# An antibody Fv against a Chloroflexota nucleotidyltransferase domain

The site on this nucleotidyltransferase domain-containing protein from Chloroflexota posed a mixed chemical problem. Arginines project from its helices, aspartates sit on its strands, and aromatic rings and serine-rich loops share the same surface. A binder has to cover the nonpolar parts while compensating any polar groups that it takes out of water.

Target sequence: MTISEETLQSIVQRIVKEFKPQKIILFGSYARGEAKSSSDLDLVIIKDSNLPRTQRYAQVRRLFWGMGIPMDILVYTPQEFERYQSVPGSFTYTVTREGRVLYG

Starting Fv: VH: QVQLQESGPGLVKPSETLSLTCTVSGYSITISPYWNWIRQPFGKGLEWMGYIRVDGSTDFNPSLKNRVTISRDTSKNQFSLKLSSVTAADTAVYYCARLRLSGSLDYWGQGTTVTVSS VL: DIQMTQSPSSLSASVGDRVTITCRASQDIDDYLNWYQQKPGKAPKLLIYYTGILQSGVPSRFSGSGSGTDYTFTISSLQPEDIATYFCQQGLLPAATFGGGTKLEIK

Backbone model:
Amino acid sequence: MTISEETLQSIVQRIVKEFKPQKIILFGSYARGEAKSSSDLDLVIIKDSNLPRTQRYAQVRRLFWGMGIPMDILVYTPQEFERYQSVPGSFTYTVTREGRVLYG
Amino acid sequence: QVQLQESGPGLVKPSETLSLTCTVSGYSITISPYWNWIRQPFGKGLEWMGYIRVDGSTDFNPSLKNRVTISRDTSKNQFSLKLSSVTAADTAVYYCARLRLSGSLDYWGQGTTVTVSS
Amino acid sequence: DIQMTQSPSSLSASVGDRVTITCRASQDIDDYLNWYQQKPGKAPKLLIYYTGILQSGVPSRFSGSGSGTDYTFTISSLQPEDIATYFCQQGLLPAATFGGGTKLEIK
Repeated sequence: MTISEETLQSIVQRIVKEFKPQKIILFGSYARGEAKSSSDLDLVIIKDSNLPRTQRYAQVRRLFWGMGIPMDILVYTPQEFERYQSVPGSFTYTVTREGRVLYG
Repeated sequence: QVQLQESGPGLVKPSETLSLTCTVSGYSITISPYWNWIRQPFGKGLEWMGYIRVDGSTDFNPSLKNRVTISRDTSKNQFSLKLSSVTAADTAVYYCARLRLSGSLDYWGQGTTVTVSS
Repeated sequence: DIQMTQSPSSLSASVGDRVTITCRASQDIDDYLNWYQQKPGKAPKLLIYYTGILQSGVPSRFSGSGSGTDYTFTISSLQPEDIATYFCQQGLLPAATFGGGTKLEIK
């Protein structure tokens, strides 16, 4: 079962309220309007933080504990996102070219 | 649920072309960006052979010296491997796998053993 | 291309032991490091991606850490079902490269 636009906006609003990121970018099949029931909701979140990546991920993932939504969430500082942003083939290069900004 | 399944001959003679097909069910190969072939000689590590992207473009392990071709048939939701001029060194288990855009291989086929022997 | 050096190549441990496996990349891979479990006769299974994020359904006794070029995989308390070969893989670039594997046996 795919996620409705209303559910997507609810997810974004919760992340913004509880985590206070600089930017949220949708990527993958949802961003292309091609999502199917097996598709992950793919999000990149950009947030200044001194925490390791795994702890930033845990803070965001906790907001959706038990919801049963397949999600691929990656949380970058602005500097981390920019590091390989210009390198063809890298993840952040592709997100920059193909992602849909949901916030920020 | 997404499933990948390899098929093809299990025995190939030296100097011939190895040909395998991966059938994907529960997901369209036109959606995820990278569909891969990976092989594993008995008792050894994993070797990436190449991928085909969602747009049909390909890239290959340079150690395979242009012996590899990967193609797809989107109407059958399949992608295929050809490895030319095989030798005994090409005896391995062959896997197909999906590489997520973020860099992890999250779905794998069960593998098919190919033996190169006279 | 990015080379991955994994150690040890084999390891023997008892049920309940803490097990540690290391992986070193030939260049900084910016935490794009994944870990796989391959049980005998089976395909590899993704356990951990992005250095330390557990794939859905993976038990919490598995963990990963590291940065830059040096990464570590840990089983906090070895269970009988953990007998397998473990592989690291860099995910910075789509031309995947793997460590040589660590065969884990139970004493």

Every structure and binding outcome described here was computed rather than measured. Binder residues carry H: or L: for the heavy or light chain, target residues have no prefix, and numbering is sequential along each chain. Each candidate was made from the template, meaning the best design at that point.

## The light chain at Arg83 and Tyr84

In the candidate with H:Y27Q, L:Y49H and L:L92W, the predicted interaction was weakened. H:Gln27 and the framework residue L:His49 only grazed the target, like the tyrosines before them. In CDR-L3, L:Trp92 lay against Tyr84 as leucine had, while L:Asp28 lost its backbone hydrogen bond to Tyr84 and L:Tyr32 its packing against Tyr76. The bulky indole may have disturbed its neighbours, but it was not tested alone.

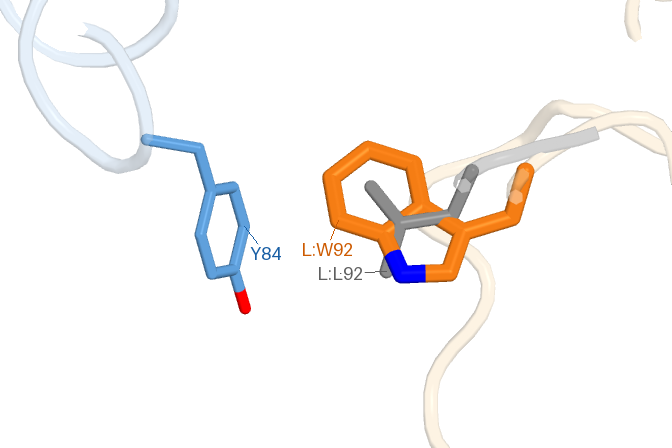
L:L92W beside Tyr84, with the old side chain gray, the new one orange and the target blue. Each close-up shows one of several predicted models, with close polar atoms joined by dashes; a bond that most other predictions lack is treated as absent in the text.

L:D28R with L:D30E was evaluated next, and the prediction was strongly unfavorable. Both CDR-L1 aspartates had formed salt bridges with Arg83, and L:Asp30 another with Arg53. The candidate could not be placed reliably on the target, so its contacts were unknown, though an arginine facing Arg83 would plausibly be repelled.

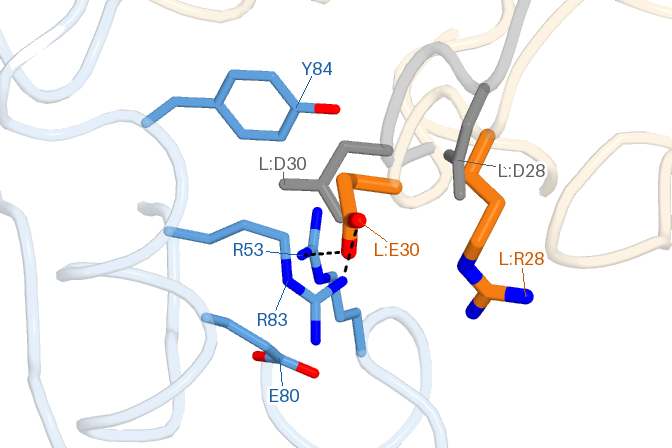
L:D30E and L:D28R with Arg53, Glu80, Arg83 and Tyr84.

## Asp72 and the helix bearing Arg53

H:S102Q with L:D31E favored binding in the model, and this candidate became the template. In CDR-H3, glutamine kept serine's contact with Phe91 but lacked its hydrogen bond to Asp72 in this structure. L:Glu31 preserved the packing and salt bridge with Arg53, and L:Tyr32 lost its packing on Tyr76. These contacts did not explain the gain.

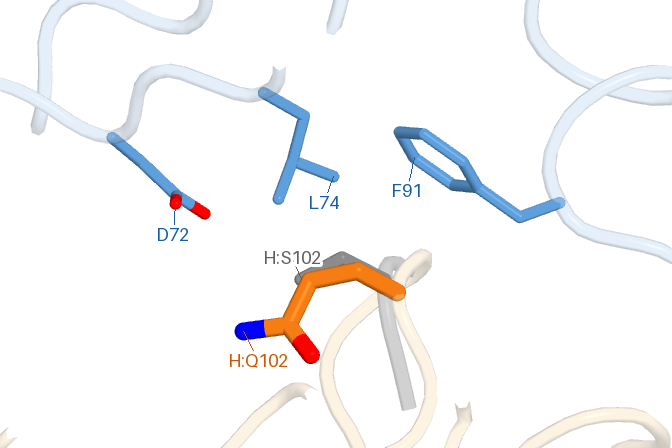
H:S102Q with Asp72, Leu74 and Phe91.

When L:I53F was introduced, predicted binding improved, and the mutation was kept. The CDR-L2 isoleucine had rested on Tyr57 alone, whereas phenylalanine also reached Arg53 and Thr54. The broad ring probably covered this helical surface more completely.

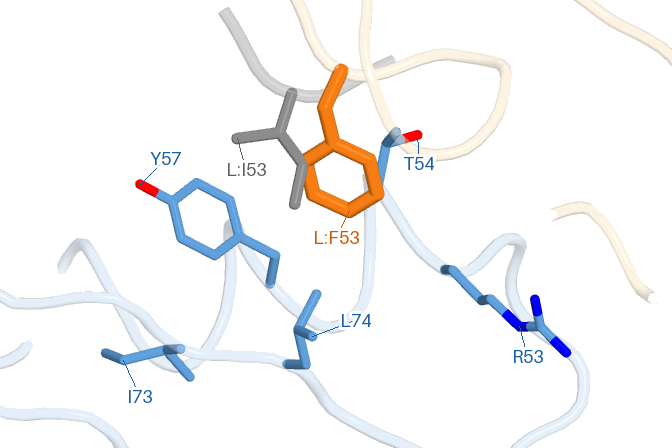
L:I53F with Arg53, Thr54, Tyr57 and their neighbours.

## The surfaces around Thr54 and Tyr76

Against the template, the candidate with H:V54I, L:D28S and L:G52K ranked far lower for predicted binding. H:Val54 in CDR-H2 had made no stable contact, L:Asp28 had formed a backbone hydrogen bond to Tyr84, and L:Gly52 had brushed Thr54. No dependable binding geometry emerged. Removing an acid and adding a lysine may have made the light chain too positive for the target's arginines.

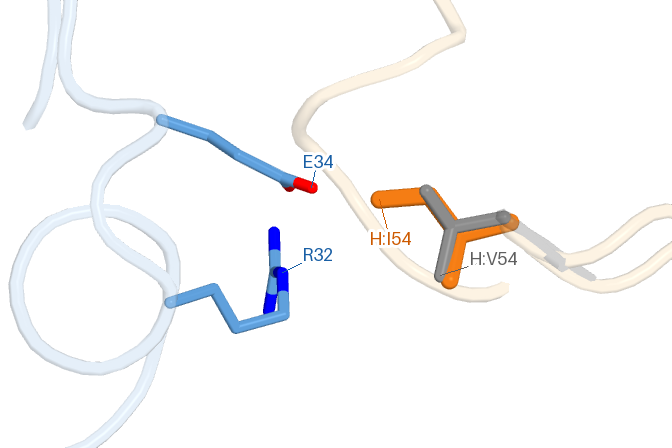
H:V54I with Arg32 and Glu34, the candidate overlaid on the earlier design's pose.

L:Y32H with L:G52Q came out far behind the template in the prediction. L:His32 still touched Phe91 but lost tyrosine's hydrogen bond to Tyr76, perhaps for lack of reach. New packing of L:Gln52 on Thr54 and H:Ser28 on Lys36 did not compensate, and replacing the glycine may have carried its own cost.

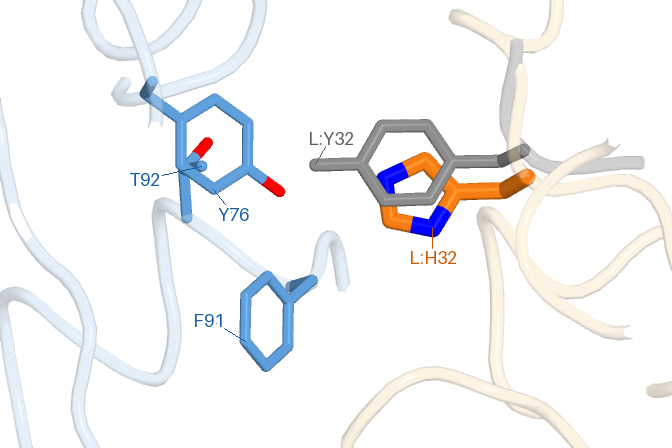
L:Y32H with Tyr76, Phe91 and Thr92.

## CDR-H1 and CDR-L3

With H:P33Y and L:L92F, the modelled interaction was strengthened, and both entered the template. The CDR-H1 proline had lacked a steady partner, while tyrosine hydrogen-bonded to Arg32 and Glu98 and packed against Arg32 and Thr94. L:Phe92 extended leucine's contact with Tyr84 to Val87 and Ser90. L:Asp28 also exchanged its backbone bond to Tyr84 for a side-chain bond and packing. Both rings appeared to fill unused surface, but their contributions were not separated.

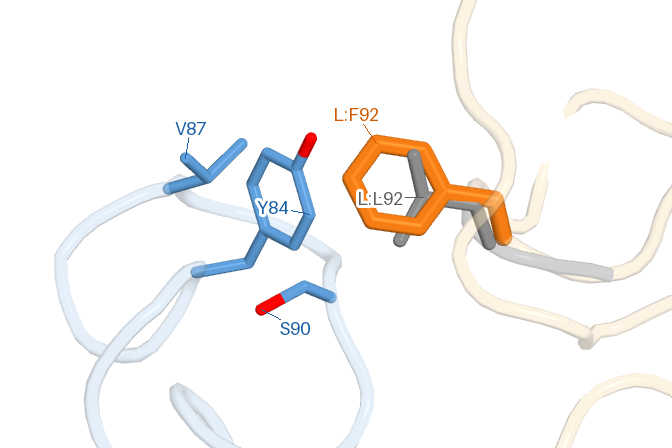
L:L92F with Tyr84, Val87 and Ser90.

For H:Y27R, L:Y32N and L:F92D together, the computed verdict was strongly unfavorable, and no trustworthy pose was found. H:Tyr27 had only skimmed Ser38, but the two light-chain rings had engaged Tyr76, Phe91, Tyr84, Val87 and Ser90. Small polar replacements probably suited this largely nonpolar patch poorly.

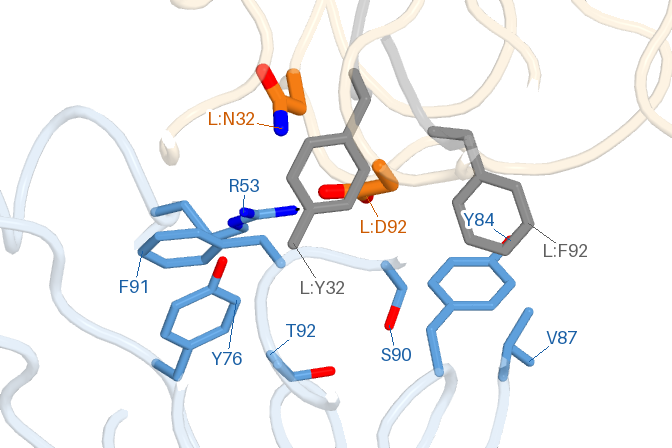
L:F92D and L:Y32N with target residues including Tyr76, Tyr84, Val87 and Phe91.

## CDR-H3 and the light-chain aromatics

H:R100N, H:Q102L and L:F53Y strongly disfavored predicted binding. Asp72 lost both its salt bridge with H:Arg100 and the hydrogen bond that H:Gln102 made in this template, although H:Leu102 packed against Leu74 and Phe91. L:Tyr53 kept Thr54 and Tyr57 but released Arg53, which also lost its salt bridge with L:Glu31. Depriving two charged target residues of partners was a likely cost.

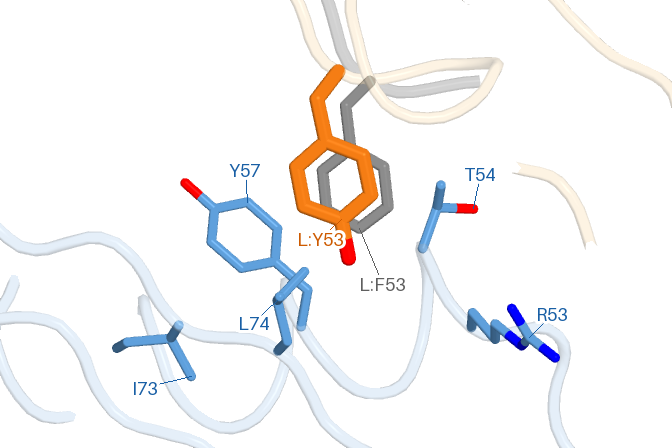
L:F53Y with Arg53, Thr54, Tyr57, Ile73 and Leu74.

When H:Y34R, H:R100I and L:Y32R were introduced, predicted binding weakened sharply. Neither residue at H:34 held a contact, and L:Arg32 reproduced tyrosine's contacts with Tyr76 and Phe91. H:Ile100, however, gave up the salt bridge to Asp72. Elsewhere, H:Arg53 lost its bridge to Glu98, and H:Leu101 came away from Phe91 and Thr94. The result again suggested a need for H:Arg100, without isolating it.

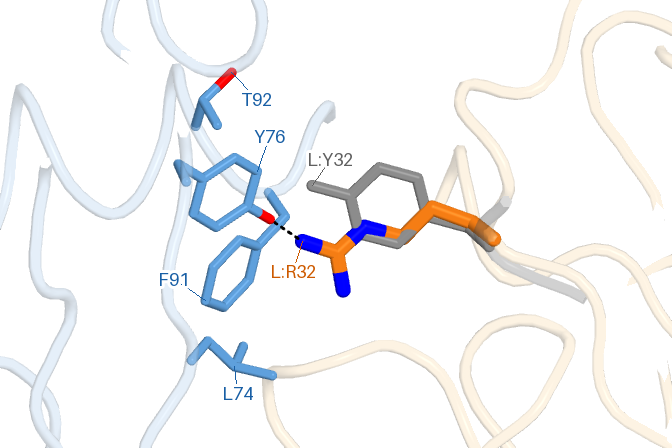
L:Y32R with Leu74, Tyr76, Phe91 and Thr92.

## CDR-H1 and the CDR-L1 aspartates

The H:I31L candidate ranked about equally with the template for predicted binding. Leucine kept the packing against Lys36 but lost the backbone hydrogen bond to Arg32, suggesting that either aliphatic shape could serve. The template retained isoleucine.

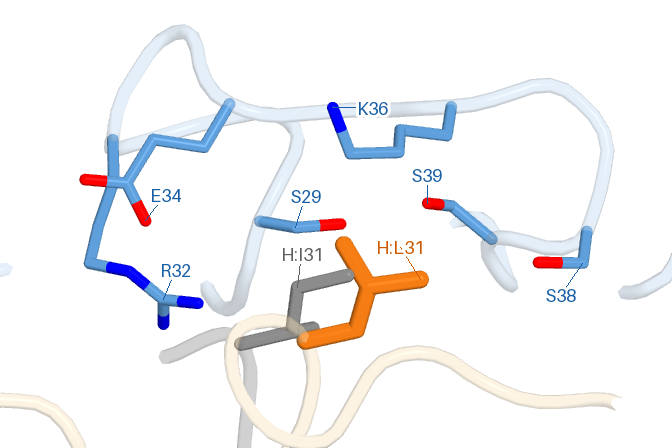
H:I31L with Arg32, Lys36 and surrounding target residues.

H:Y33R with L:D30H was predicted to fall far behind the template. H:Arg33 left tyrosine's partners for salt bridges with Asp40, Asp42 and Asp72. L:His30 hydrogen-bonded to Arg53 but lacked aspartate's salt bridge there and its packing on Tyr84. The pose shifted, separating H:Ile31 from Lys36, H:Leu101 from Thr94 and H:Gln102 from Asp72. The new ion pairs apparently did not repay these losses.

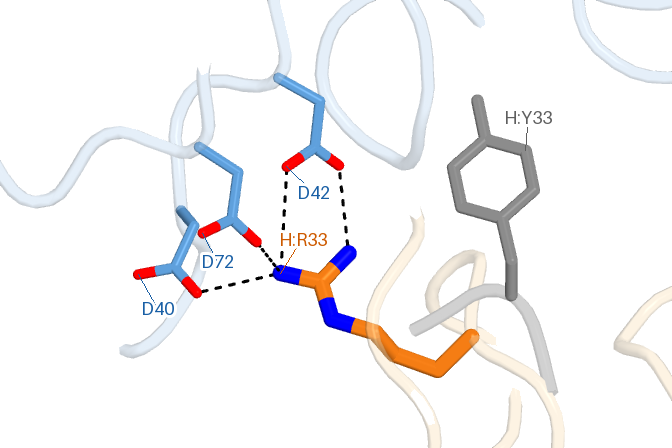
H:Y33R with Asp40, Asp42 and Asp72, the old binder overlaid on the new pose.

In the L:D28T candidate, the modelled interaction was weakened. Aspartate had bridged to Arg83 and both hydrogen-bonded to and packed against Tyr84, whereas threonine scarcely reached Tyr84. This single mutation gave the cleanest evidence for a carboxylate here.

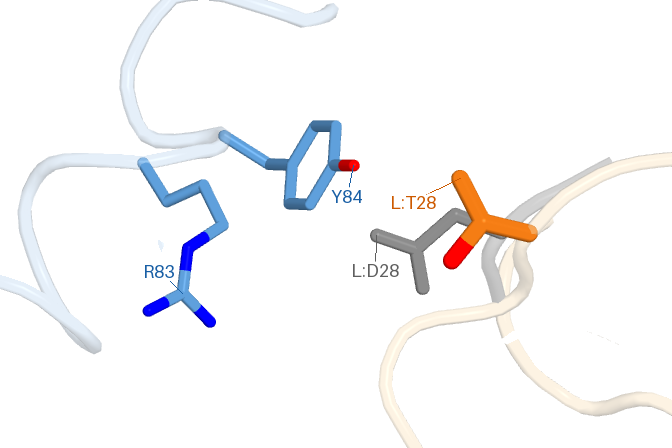
L:D28T with Arg83 and Tyr84.

H:Y33K with L:D28Y received a strongly unfavorable prediction. Lysine abandoned Arg32, Thr94 and Glu98 to pair with Asp40 and Asp42. L:Tyr28 stayed against Tyr84 but replaced the Arg83 salt bridge with a hydrogen bond. H:Arg100 and H:Gln102 lost their bonds to Asp72, and H:Leu101 lost Thr94. As with arginine, a cation at H:33 may have competed with CDR-H3 for the acidic cluster.

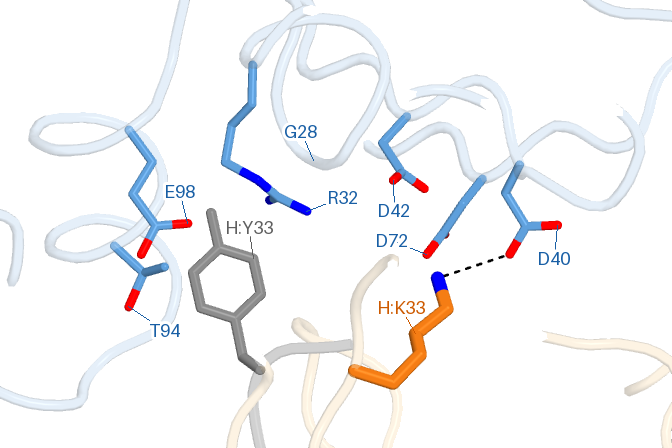
H:Y33K with target residues including Arg32, Asp40, Asp42, Asp72 and Glu98.

## CDR-L2 at Leu74

H:S32E, L:Y49P and L:Y50R together favored predicted binding and were carried forward. H:Glu32 lost serine's faint touch on Arg32, and L:49 had no steady contact before or after. L:Arg50 kept the packing on Leu74 but gave up tyrosine's hydrogen bonds and packing with Arg53 and Tyr76. H:Ile31 gained contact with Ser39, which hardly accounted for the improvement.

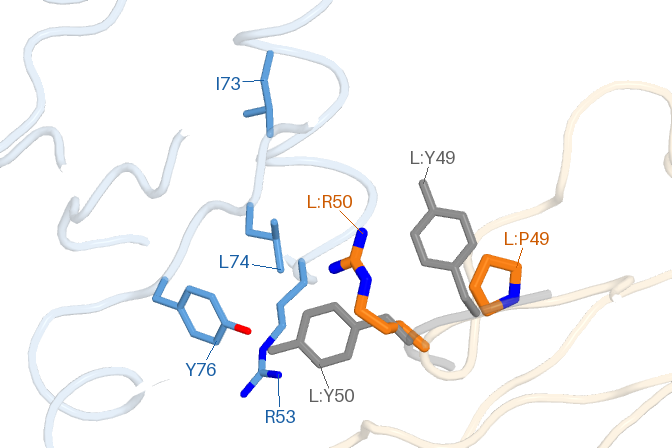
L:Y50R and L:Y49P with Arg53, Ile73, Leu74 and Tyr76.

## The whole interface

This last candidate was the best overall, ranking far above the start for predicted binding. It carried H:S32E, H:P33Y, H:S102Q, L:D31E, L:Y49P, L:Y50R, L:I53F and L:L92F.

Final Fv: VH: QVQLQESGPGLVKPSETLSLTCTVSGYSITIEYYWNWIRQPFGKGLEWMGYIRVDGSTDFNPSLKNRVTISRDTSKNQFSLKLSSVTAADTAVYYCARLRLQGSLDYWGQGTTVTVSS VL: DIQMTQSPSSLSASVGDRVTITCRASQDIDEYLNWYQQKPGKAPKLLIPRTGFLQSGVPSRFSGSGSGTDYTFTISSLQPEDIATYFCQQGFLPAATFGGGTKLEIK

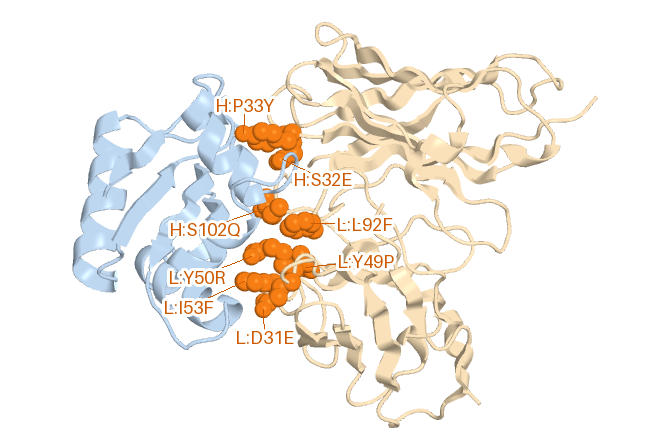
The final complex, with the target pale blue, the binder pale orange and side chains that differ from the start as orange spheres.

The predictions favored matched charges flanked by aromatic packing. On the light chain, that meant an acid at L:28 for Arg83, acids at L:30 and L:31 for Arg53, and tyrosine at L:32 for Tyr76 and Phe91. Phenylalanine suited L:53, against Arg53, Thr54 and Tyr57, and L:92, against Tyr84, Val87 and Ser90. On the heavy chain, they favored arginine at H:100 for Asp40 and Asp72, a polar side chain at H:102, and tyrosine at H:33 between Arg32 and Glu98. H:Leu101, never varied, covered Phe27, Phe91 and Thr94, and H:31 accepted isoleucine or leucine.

Of these preferences, only those at L:28, L:53 and H:31 were tested singly. With that limit, the predictions argued against removing the CDR-L1 acids or H:Arg100, placing small polar residues at L:32 or L:92, and putting a cation at H:33, even where it formed new salt bridges.